# Changing a minibinder against a MarR family regulator

The target is a MarR family transcriptional regulator from Pandoraea sputorum.

Target sequence: MGLVRRLRREAERHDIPFSQISILGAIDRFRGAANPSLLAASEGLRSSNLAALLKRLDDDGLVLRERDVSDKRKTLVSLTDRGRTKLQEHRSRRDLWLNDMIRMHLSEREQEVLFKAGTLMERLALTTEQSVPDTGNPK

Starting binder sequence: MSEEEKFKEYGPIISPIAKKLAEKYGLSSEKAKKAAIKGFLLFIVAFAFFEDKNSKQQFIAYFEDEFEYLIRKALQ

Structure prediction before any mutation:
């Protein structure tokens, strides 16, 4: 798959690891309410794996961990300015790649095919989850 | 697991998430269609960036968070 190979080359040149970017995005989504328990649940990670990721991000100056003023047993997790910049750089590079792929390589008709493919995948997912309707039996 | 097998396993998440977000933000049929196209390409980006040691839940969380970001940005 030539597209996947090109994107992987760009990611290797410019991005931090997937799990780190995923955590930065989650912290941003929680808008100041992020804590290790919420992040672990959101990412489907065990507490120890999340703690290791947060320590690495903290060591790199991308996140800040502070005690919750209202509950000293809780830790709040936020992005530093550098962490916010890393997330924005990732999002900007991705947006450019998406727009280039759509505009330079897909005609309007091919974009419609792509939309229909997504719709077909949804239909197939619903069919495998639900029982097959009885053919020829009105009830 | 081969790239094809991963694509088959993860591909079905795209449309349910696209539908969920289109409803959340009240997207018109045309905007929902454009969002779904970008969602599929975002899936390819996430899939290319995703490492074998990462969990499926990490993939879904990243994809949904970033897809929502794209939708919100497009509404500005």

Every structure and binding outcome here is computed, not measured.

1. The first mutant changes the binder's tyrosine 62 to arginine. In the starting design, our baseline, this third-helix ring lies against target Phe18, Ile21, Ser22 and His90, hydrogen bonding to the histidine. Would you keep it or drop it? Prediction: drop it; binding suffers badly. No reliable pose emerges. A flexible, charged chain probably cannot replace a ring in this partly nonpolar pocket.

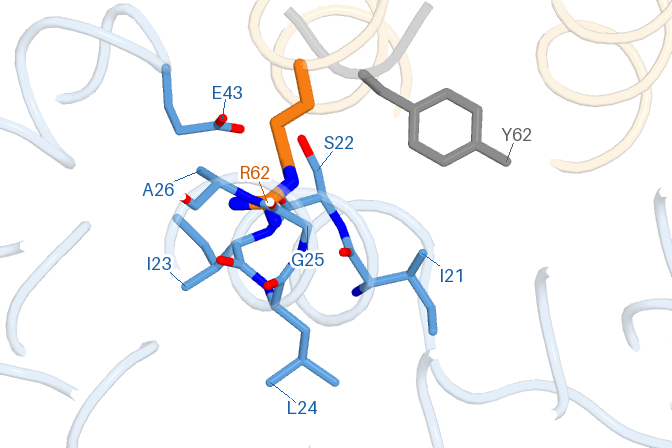
Tyrosine 62 to arginine, overlaid on the earlier pose near target Ile21 and Ser22, with the old side chain gray, the new orange and the target blue. The close-ups each come from a single predicted structure, whose polar contacts are dashed; a bond that most other predictions lack is treated as absent in the text.

2. Next come valine 45 to phenylalanine and alanine 61 to serine. The second-helix valine contacts target Leu7 and Arg94; the alanine grazes target Ser42 and Glu43. What would you expect for binding? Prediction: stronger, making this the new baseline. Phe45 reaches target His14, His90, Arg94 and Trp97, while Ser61 hydrogen bonds to Glu43. The ring plausibly fills spare room, though either change could be responsible.

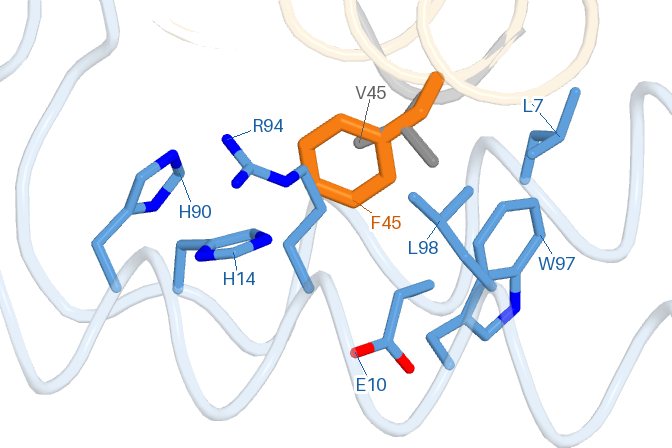
Valine 45 to phenylalanine, with target Leu7, His90, Arg94 and Trp97.

3. Try phenylalanine 7 to methionine with glutamate 66 to tryptophan. The first-helix phenylalanine touches target Met121; the third-helix glutamate forms salt bridges with target Arg91 and Arg94. Will this mutant bind worse? Prediction: yes, far worse, with no trustworthy placement. Losing both salt bridges is a likely cause, but the methionine may contribute.

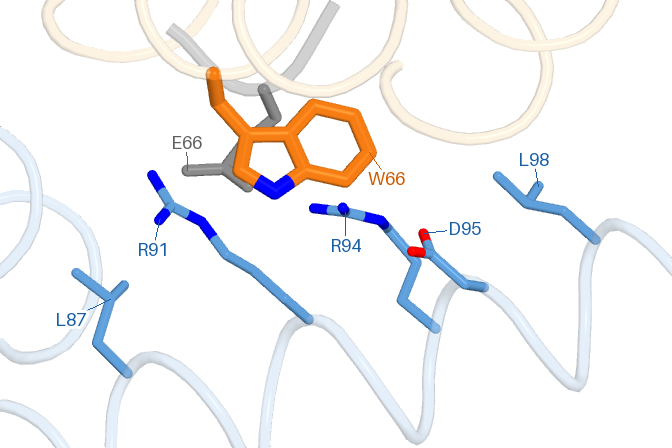
Glutamate 66 to tryptophan, overlaid on the earlier pose beside target Arg91 and Arg94.

4. Now take serine 55 to valine and glutamate 66 to aspartate. The loop serine hydrogen bonds to the backbone of target Glu43, and the glutamate bridges the two target arginines. Keep or drop? Prediction: drop; binding suffers greatly, and the pose is uncertain. Aspartate retains the charge but may lack the reach, while valine removes a hydroxyl. We cannot separate the two effects.

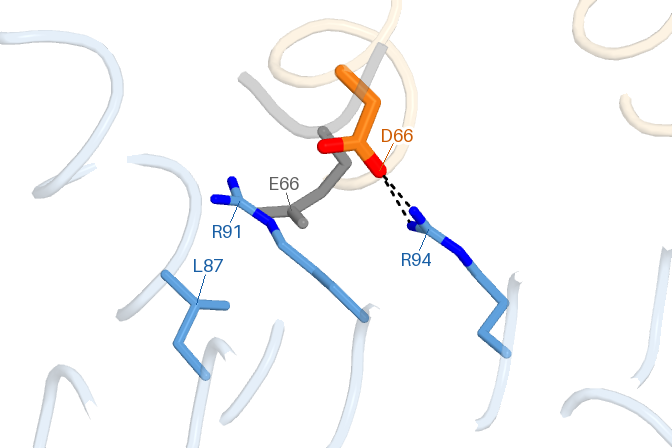
Glutamate 66 to aspartate, with target Leu87, Arg91 and Arg94.

5. Consider glutamate 66 to proline alone, at that same contact with target Arg91 and Arg94. What should happen to binding? Prediction: it weakens sharply, leaving no dependable pose. Proline has no charge and lacks the backbone hydrogen a helix needs, so both pairing and fold may suffer.

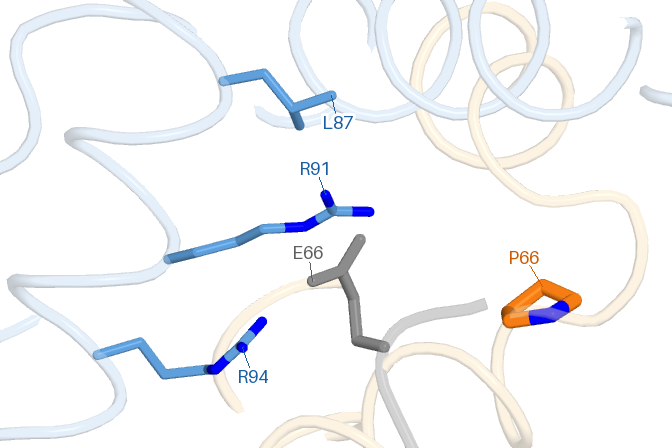
Proline in place of glutamate 66, overlaid on the earlier pose near target Arg91 and Arg94.

6. We change phenylalanine 49 to isoleucine and aspartate 65 to asparagine. The ring, late in the second helix, meets target His14, Pro17, Phe18, Ile21 and His90; the aspartate pairs with target Arg29. Is binding going to be worse? Prediction: no, better, and both changes join the baseline. Ile49 contacts target Ala11 and Phe18; Asn65 touches target Gly25 and hydrogen bonds to Arg29. Binder Gln57, Gln58 and Ser61 gain hydrogen bonds, suggesting that the pair lets the third helix seat better.

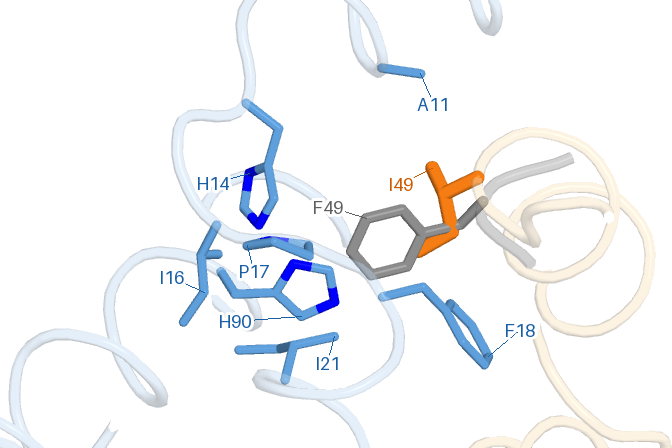
Phenylalanine 49 to isoleucine, with target Ala11, His14 and Phe18.

7. What about glutamate 3 to arginine? This first-helix residue currently just brushes target Val4. Would you keep the mutant? Prediction: keep it; binding improves, and it becomes the baseline. Arg3 sits near the like charge of target Arg8, and two contacts with target Glu43 disappear, so the contacts do not explain the gain.

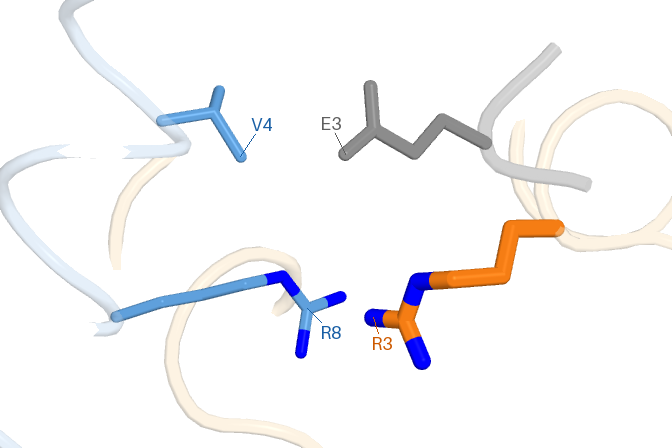
Glutamate 3 to arginine, with target Val4 and Arg8.

8. Here are isoleucine 37 to serine and glutamate 66 to glutamine. The second-helix isoleucine rests against target Gln111, and the glutamate still pairs with target Arg91 and Arg94. How should binding respond? Prediction: it weakens. Gln66 hydrogen bonds to both arginines, while Ser37 only skims target Phe115. Lost charge pairing, lost nonpolar bulk or both could account for it.

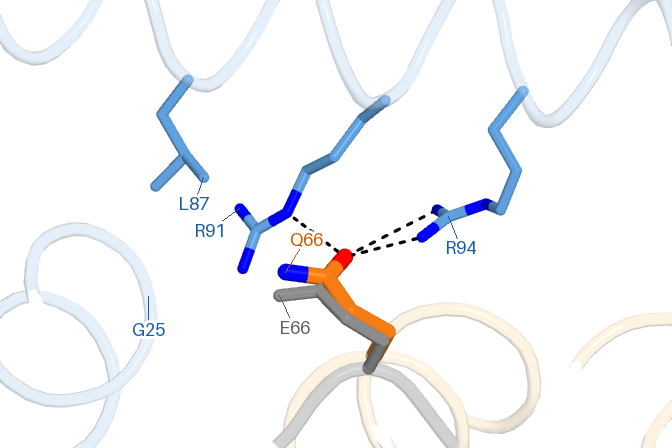
Glutamate 66 to glutamine, with target Arg91 and Arg94.

9. Take leucine 21 to lysine, at a first-helix position in faint contact with target Arg29. Will this bind worse? Prediction: yes, worse. Lys21 brings a positive charge near that arginine, and binder Leu41 and Phe45 each lose a nonpolar contact. Repulsion or disturbed packing may be responsible.

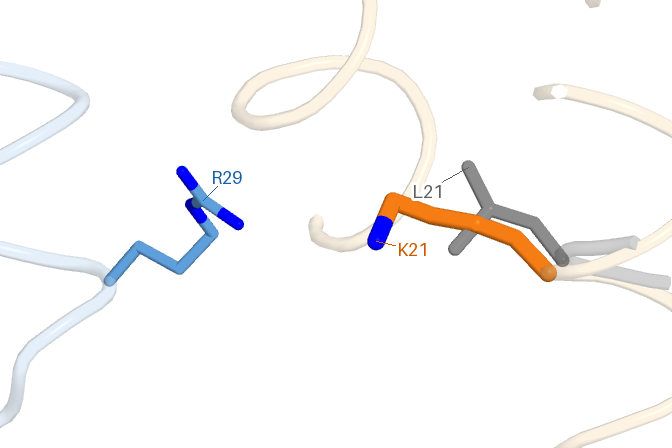
Leucine 21 to lysine, with target Arg29.

10. Suppose we change proline 12 to alanine and leucine 70 to alanine. They touch target Ala125 and Leu98, from the first and third helices respectively. Keep or drop? Prediction: drop; binding suffers. Neither alanine holds a lasting target contact, and the pose shifts. The original side chains, one or both, probably help position the binder.

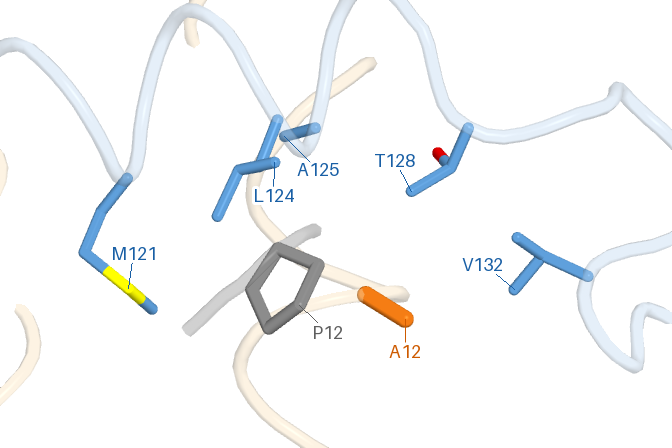
Proline 12 to alanine, with target Met121 and Ala125.

11. Now try serine 61 to alanine and leucine 70 to isoleucine. The serine hydrogen bonds to target Ser42 and Glu43; the leucine meets target Leu98. What do you expect? Prediction: little difference in binding, so the baseline stands. Ala61 still touches Glu43, and Ile70 grazes target Arg94, Asp95 and Leu98. The serine's hydrogen bonds appear dispensable, hinting that Phe45 mattered more in mutant 2.

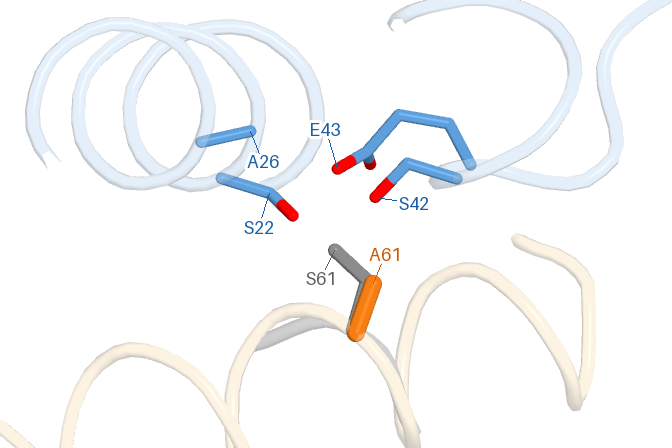
Serine 61 to alanine, with target Ser42 and Glu43.

12. Next are glycine 11 to valine and isoleucine 60 to arginine. The first-helix glycine scarcely reaches target Met121; the third-helix isoleucine has no regular target partner. Does binding get worse? Prediction: yes, much worse. The pose moves, although neither new residue settles against the target. Added bulk or charge may disrupt the binder's own packing.

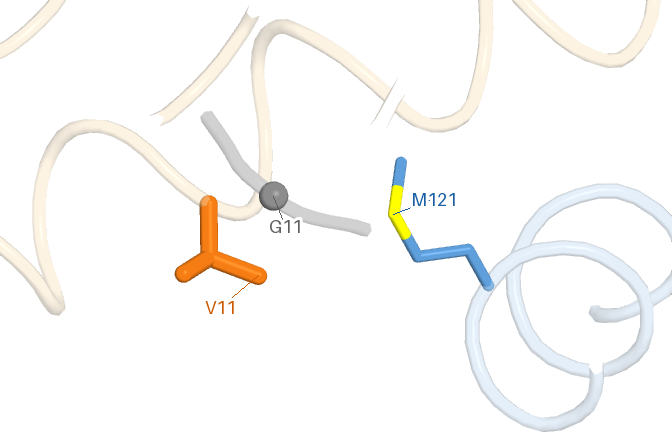
Glycine 11 to valine, with target Met121.

13. Consider phenylalanine 40 to methionine and alanine 46 to histidine, both in the second helix. The ring covers target Leu114, Ala117 and Met121; the alanine brushes target Phe18. Would you keep this mutant? Prediction: drop it; binding suffers. Met40 contacts Leu114, Gly118 and Met121, and His46 leans on Phe18, but binder Gln57 and Gln58 lose hydrogen bonds. Methionine may fit less snugly, or histidine may crowd its neighbors.

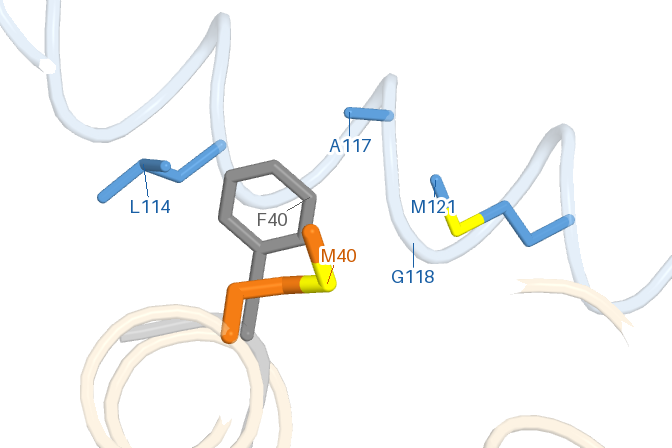
Phenylalanine 40 to methionine, with target Leu114, Ala117, Gly118 and Met121.

14. We change serine 15 to alanine and alanine 36 to leucine. The first-helix serine touches target Glu122, and the second-helix alanine touches target Phe115. What would this do to binding? Prediction: strengthen it, and both changes are carried forward. Ala15 adds target Met121, Leu36 stays against Phe115, and binder Phe40 gains target Gly118. Together they likely cover this largely nonpolar helix face better.

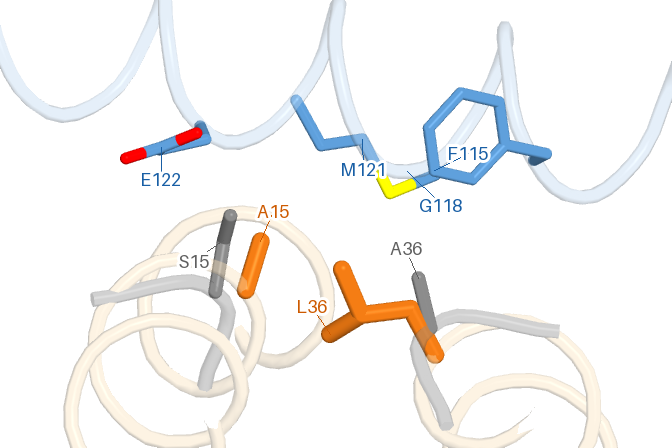
Serine 15 to alanine and alanine 36 to leucine, with target Phe115, Met121 and Glu122.

15. Try phenylalanine 59 to tyrosine and tyrosine 69 to tryptophan, both in the third helix. The first lightly touches target Phe18; the second lies along target Arg91. Will binding be worse? Prediction: yes, far worse. Both retain those contacts, but binder Ala15, Lys38 and Phe40 each lose one. The larger side chains may unsettle the fit, though the contacts hardly explain so large a drop.

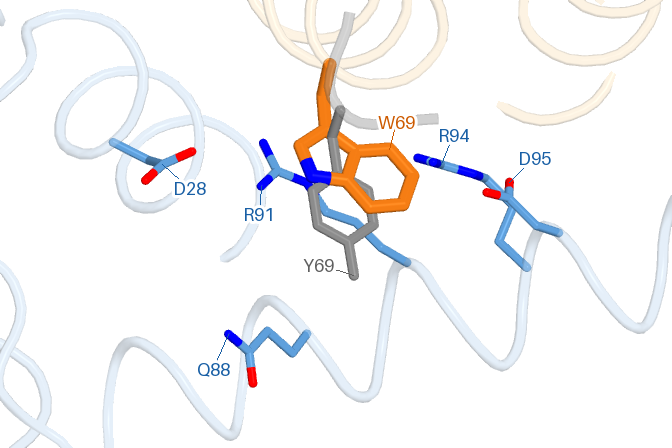
Tyrosine 69 to tryptophan, with target Gln88, Arg91 and Asp95.

16. Take phenylalanine 40 to tryptophan alone. The present ring spans target Leu114, Ala117, Gly118 and Met121. Keep or drop? Prediction: drop; binding suffers severely. Trp40 touches the same residues, while binder Phe45 loses target Leu7. Shape may matter more than the list of neighbors, which would also fit the methionine result.

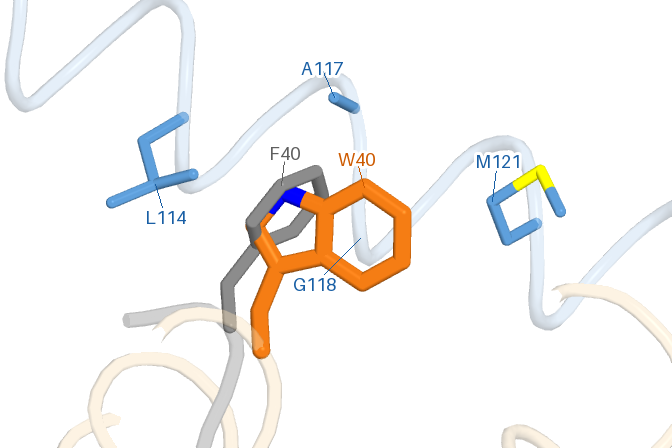
Phenylalanine 40 to tryptophan, with target Leu114, Gly118 and Met121.

17. Here are proline 16 to asparagine and asparagine 65 to serine. The first-helix proline contacts target Glu122 and Ala125; the asparagine contacts target Gly25 and Arg29. What effect would you expect? Prediction: essentially none on binding, and the baseline stays. Asn16 makes only glancing contacts, while Ser65 hydrogen bonds to Arg29 and the Gly25 backbone. Both sites may be tolerant, or a gain may offset a loss.

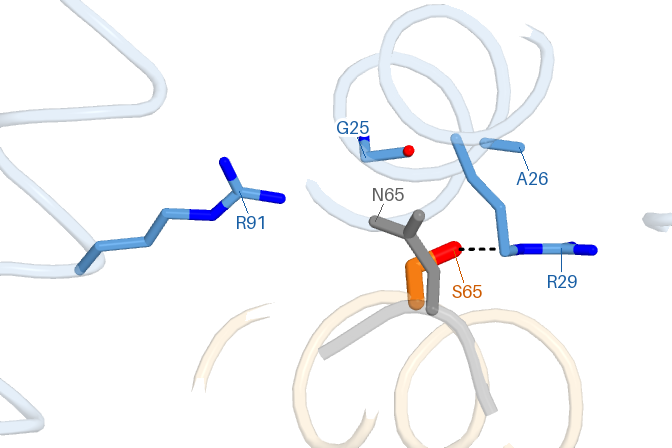
Asparagine 65 to serine, with target Gly25 and Arg29.

18. Now come arginine 3 to lysine and glutamate 64 to phenylalanine. The arginine lies near target Arg8; the third-helix glutamate just reaches target Arg29. Does this bind worse? Prediction: no, about equally, so neither is adopted. Lys3 has no consistent target partner, and Phe64 rests on Arg29. These seem to be forgiving edge positions.

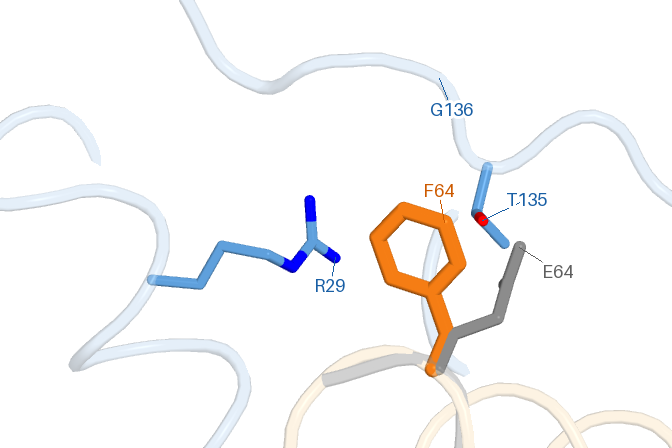
Glutamate 64 to phenylalanine, with target Arg29.

19. Consider phenylalanine 45 to tyrosine, where the ring sits among target Leu7, His90, Arg94 and Trp97. Would you keep it? Prediction: either way; binding hardly shifts, and the baseline remains. Tyr45 retains all but His90. Filling the space with a ring seems to matter more than the hydroxyl.

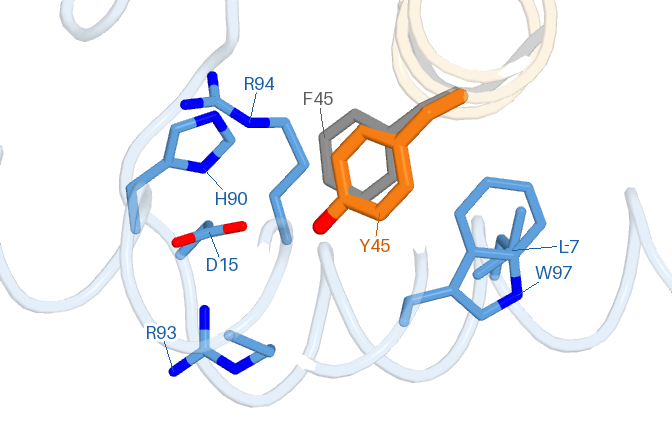
Phenylalanine 45 to tyrosine, with target Leu7, Arg94 and Trp97.

The best design is mutant 14, which also inherits the changes from mutants 2, 6 and 7. Its modelled interface is confident, and it is predicted to bind far better than the starting design.

Final binder sequence: MSREEKFKEYGPIIAPIAKKLAEKYGLSSEKAKKALIKGFLLFIFAFAIFEDKNSKQQFISYFENEFEYLIRKALQ

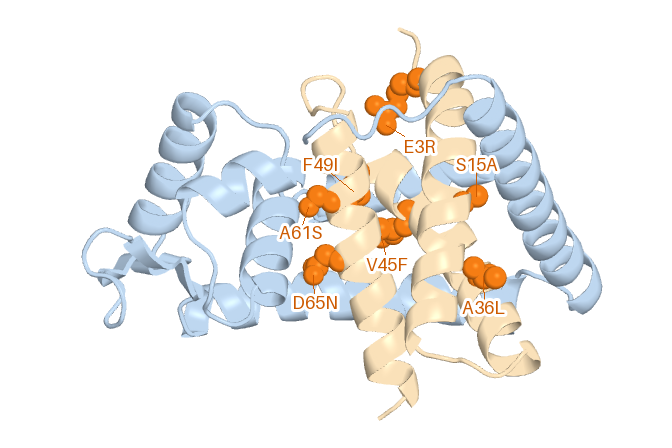
The whole final complex, with the target pale blue, the binder pale orange and side chains that differ from the start as orange spheres.

So what does this target want? The predictions favor a nonpolar face on the binder's second helix: phenylalanine at 40 against target Leu114 and Met121, and phenylalanine or tyrosine at 45 beside target Arg94 and Trp97. Binder Leu41 lies between them, though it was never varied. Binder Ala15, Leu36 and Ile49 suit their nonpolar surroundings, but each arrived with another change.

On the third helix, the predictions favor tyrosine at 62 beside target Phe18 and His90, and glutamate at 66 between target Arg91 and Arg94. Every mutant replacing that glutamate fares worse, although only proline was tried alone. Binder position 65 accepts a small, neutral polar residue, and position 3 favors a positive one for unclear reasons.

The predictions argue against lysine at 21, arginine at 62, proline at 66 and tryptophan at 40. Paired changes also caution against shrinking binder residues 12, 37 and 70, or enlarging 11, 59 and 69.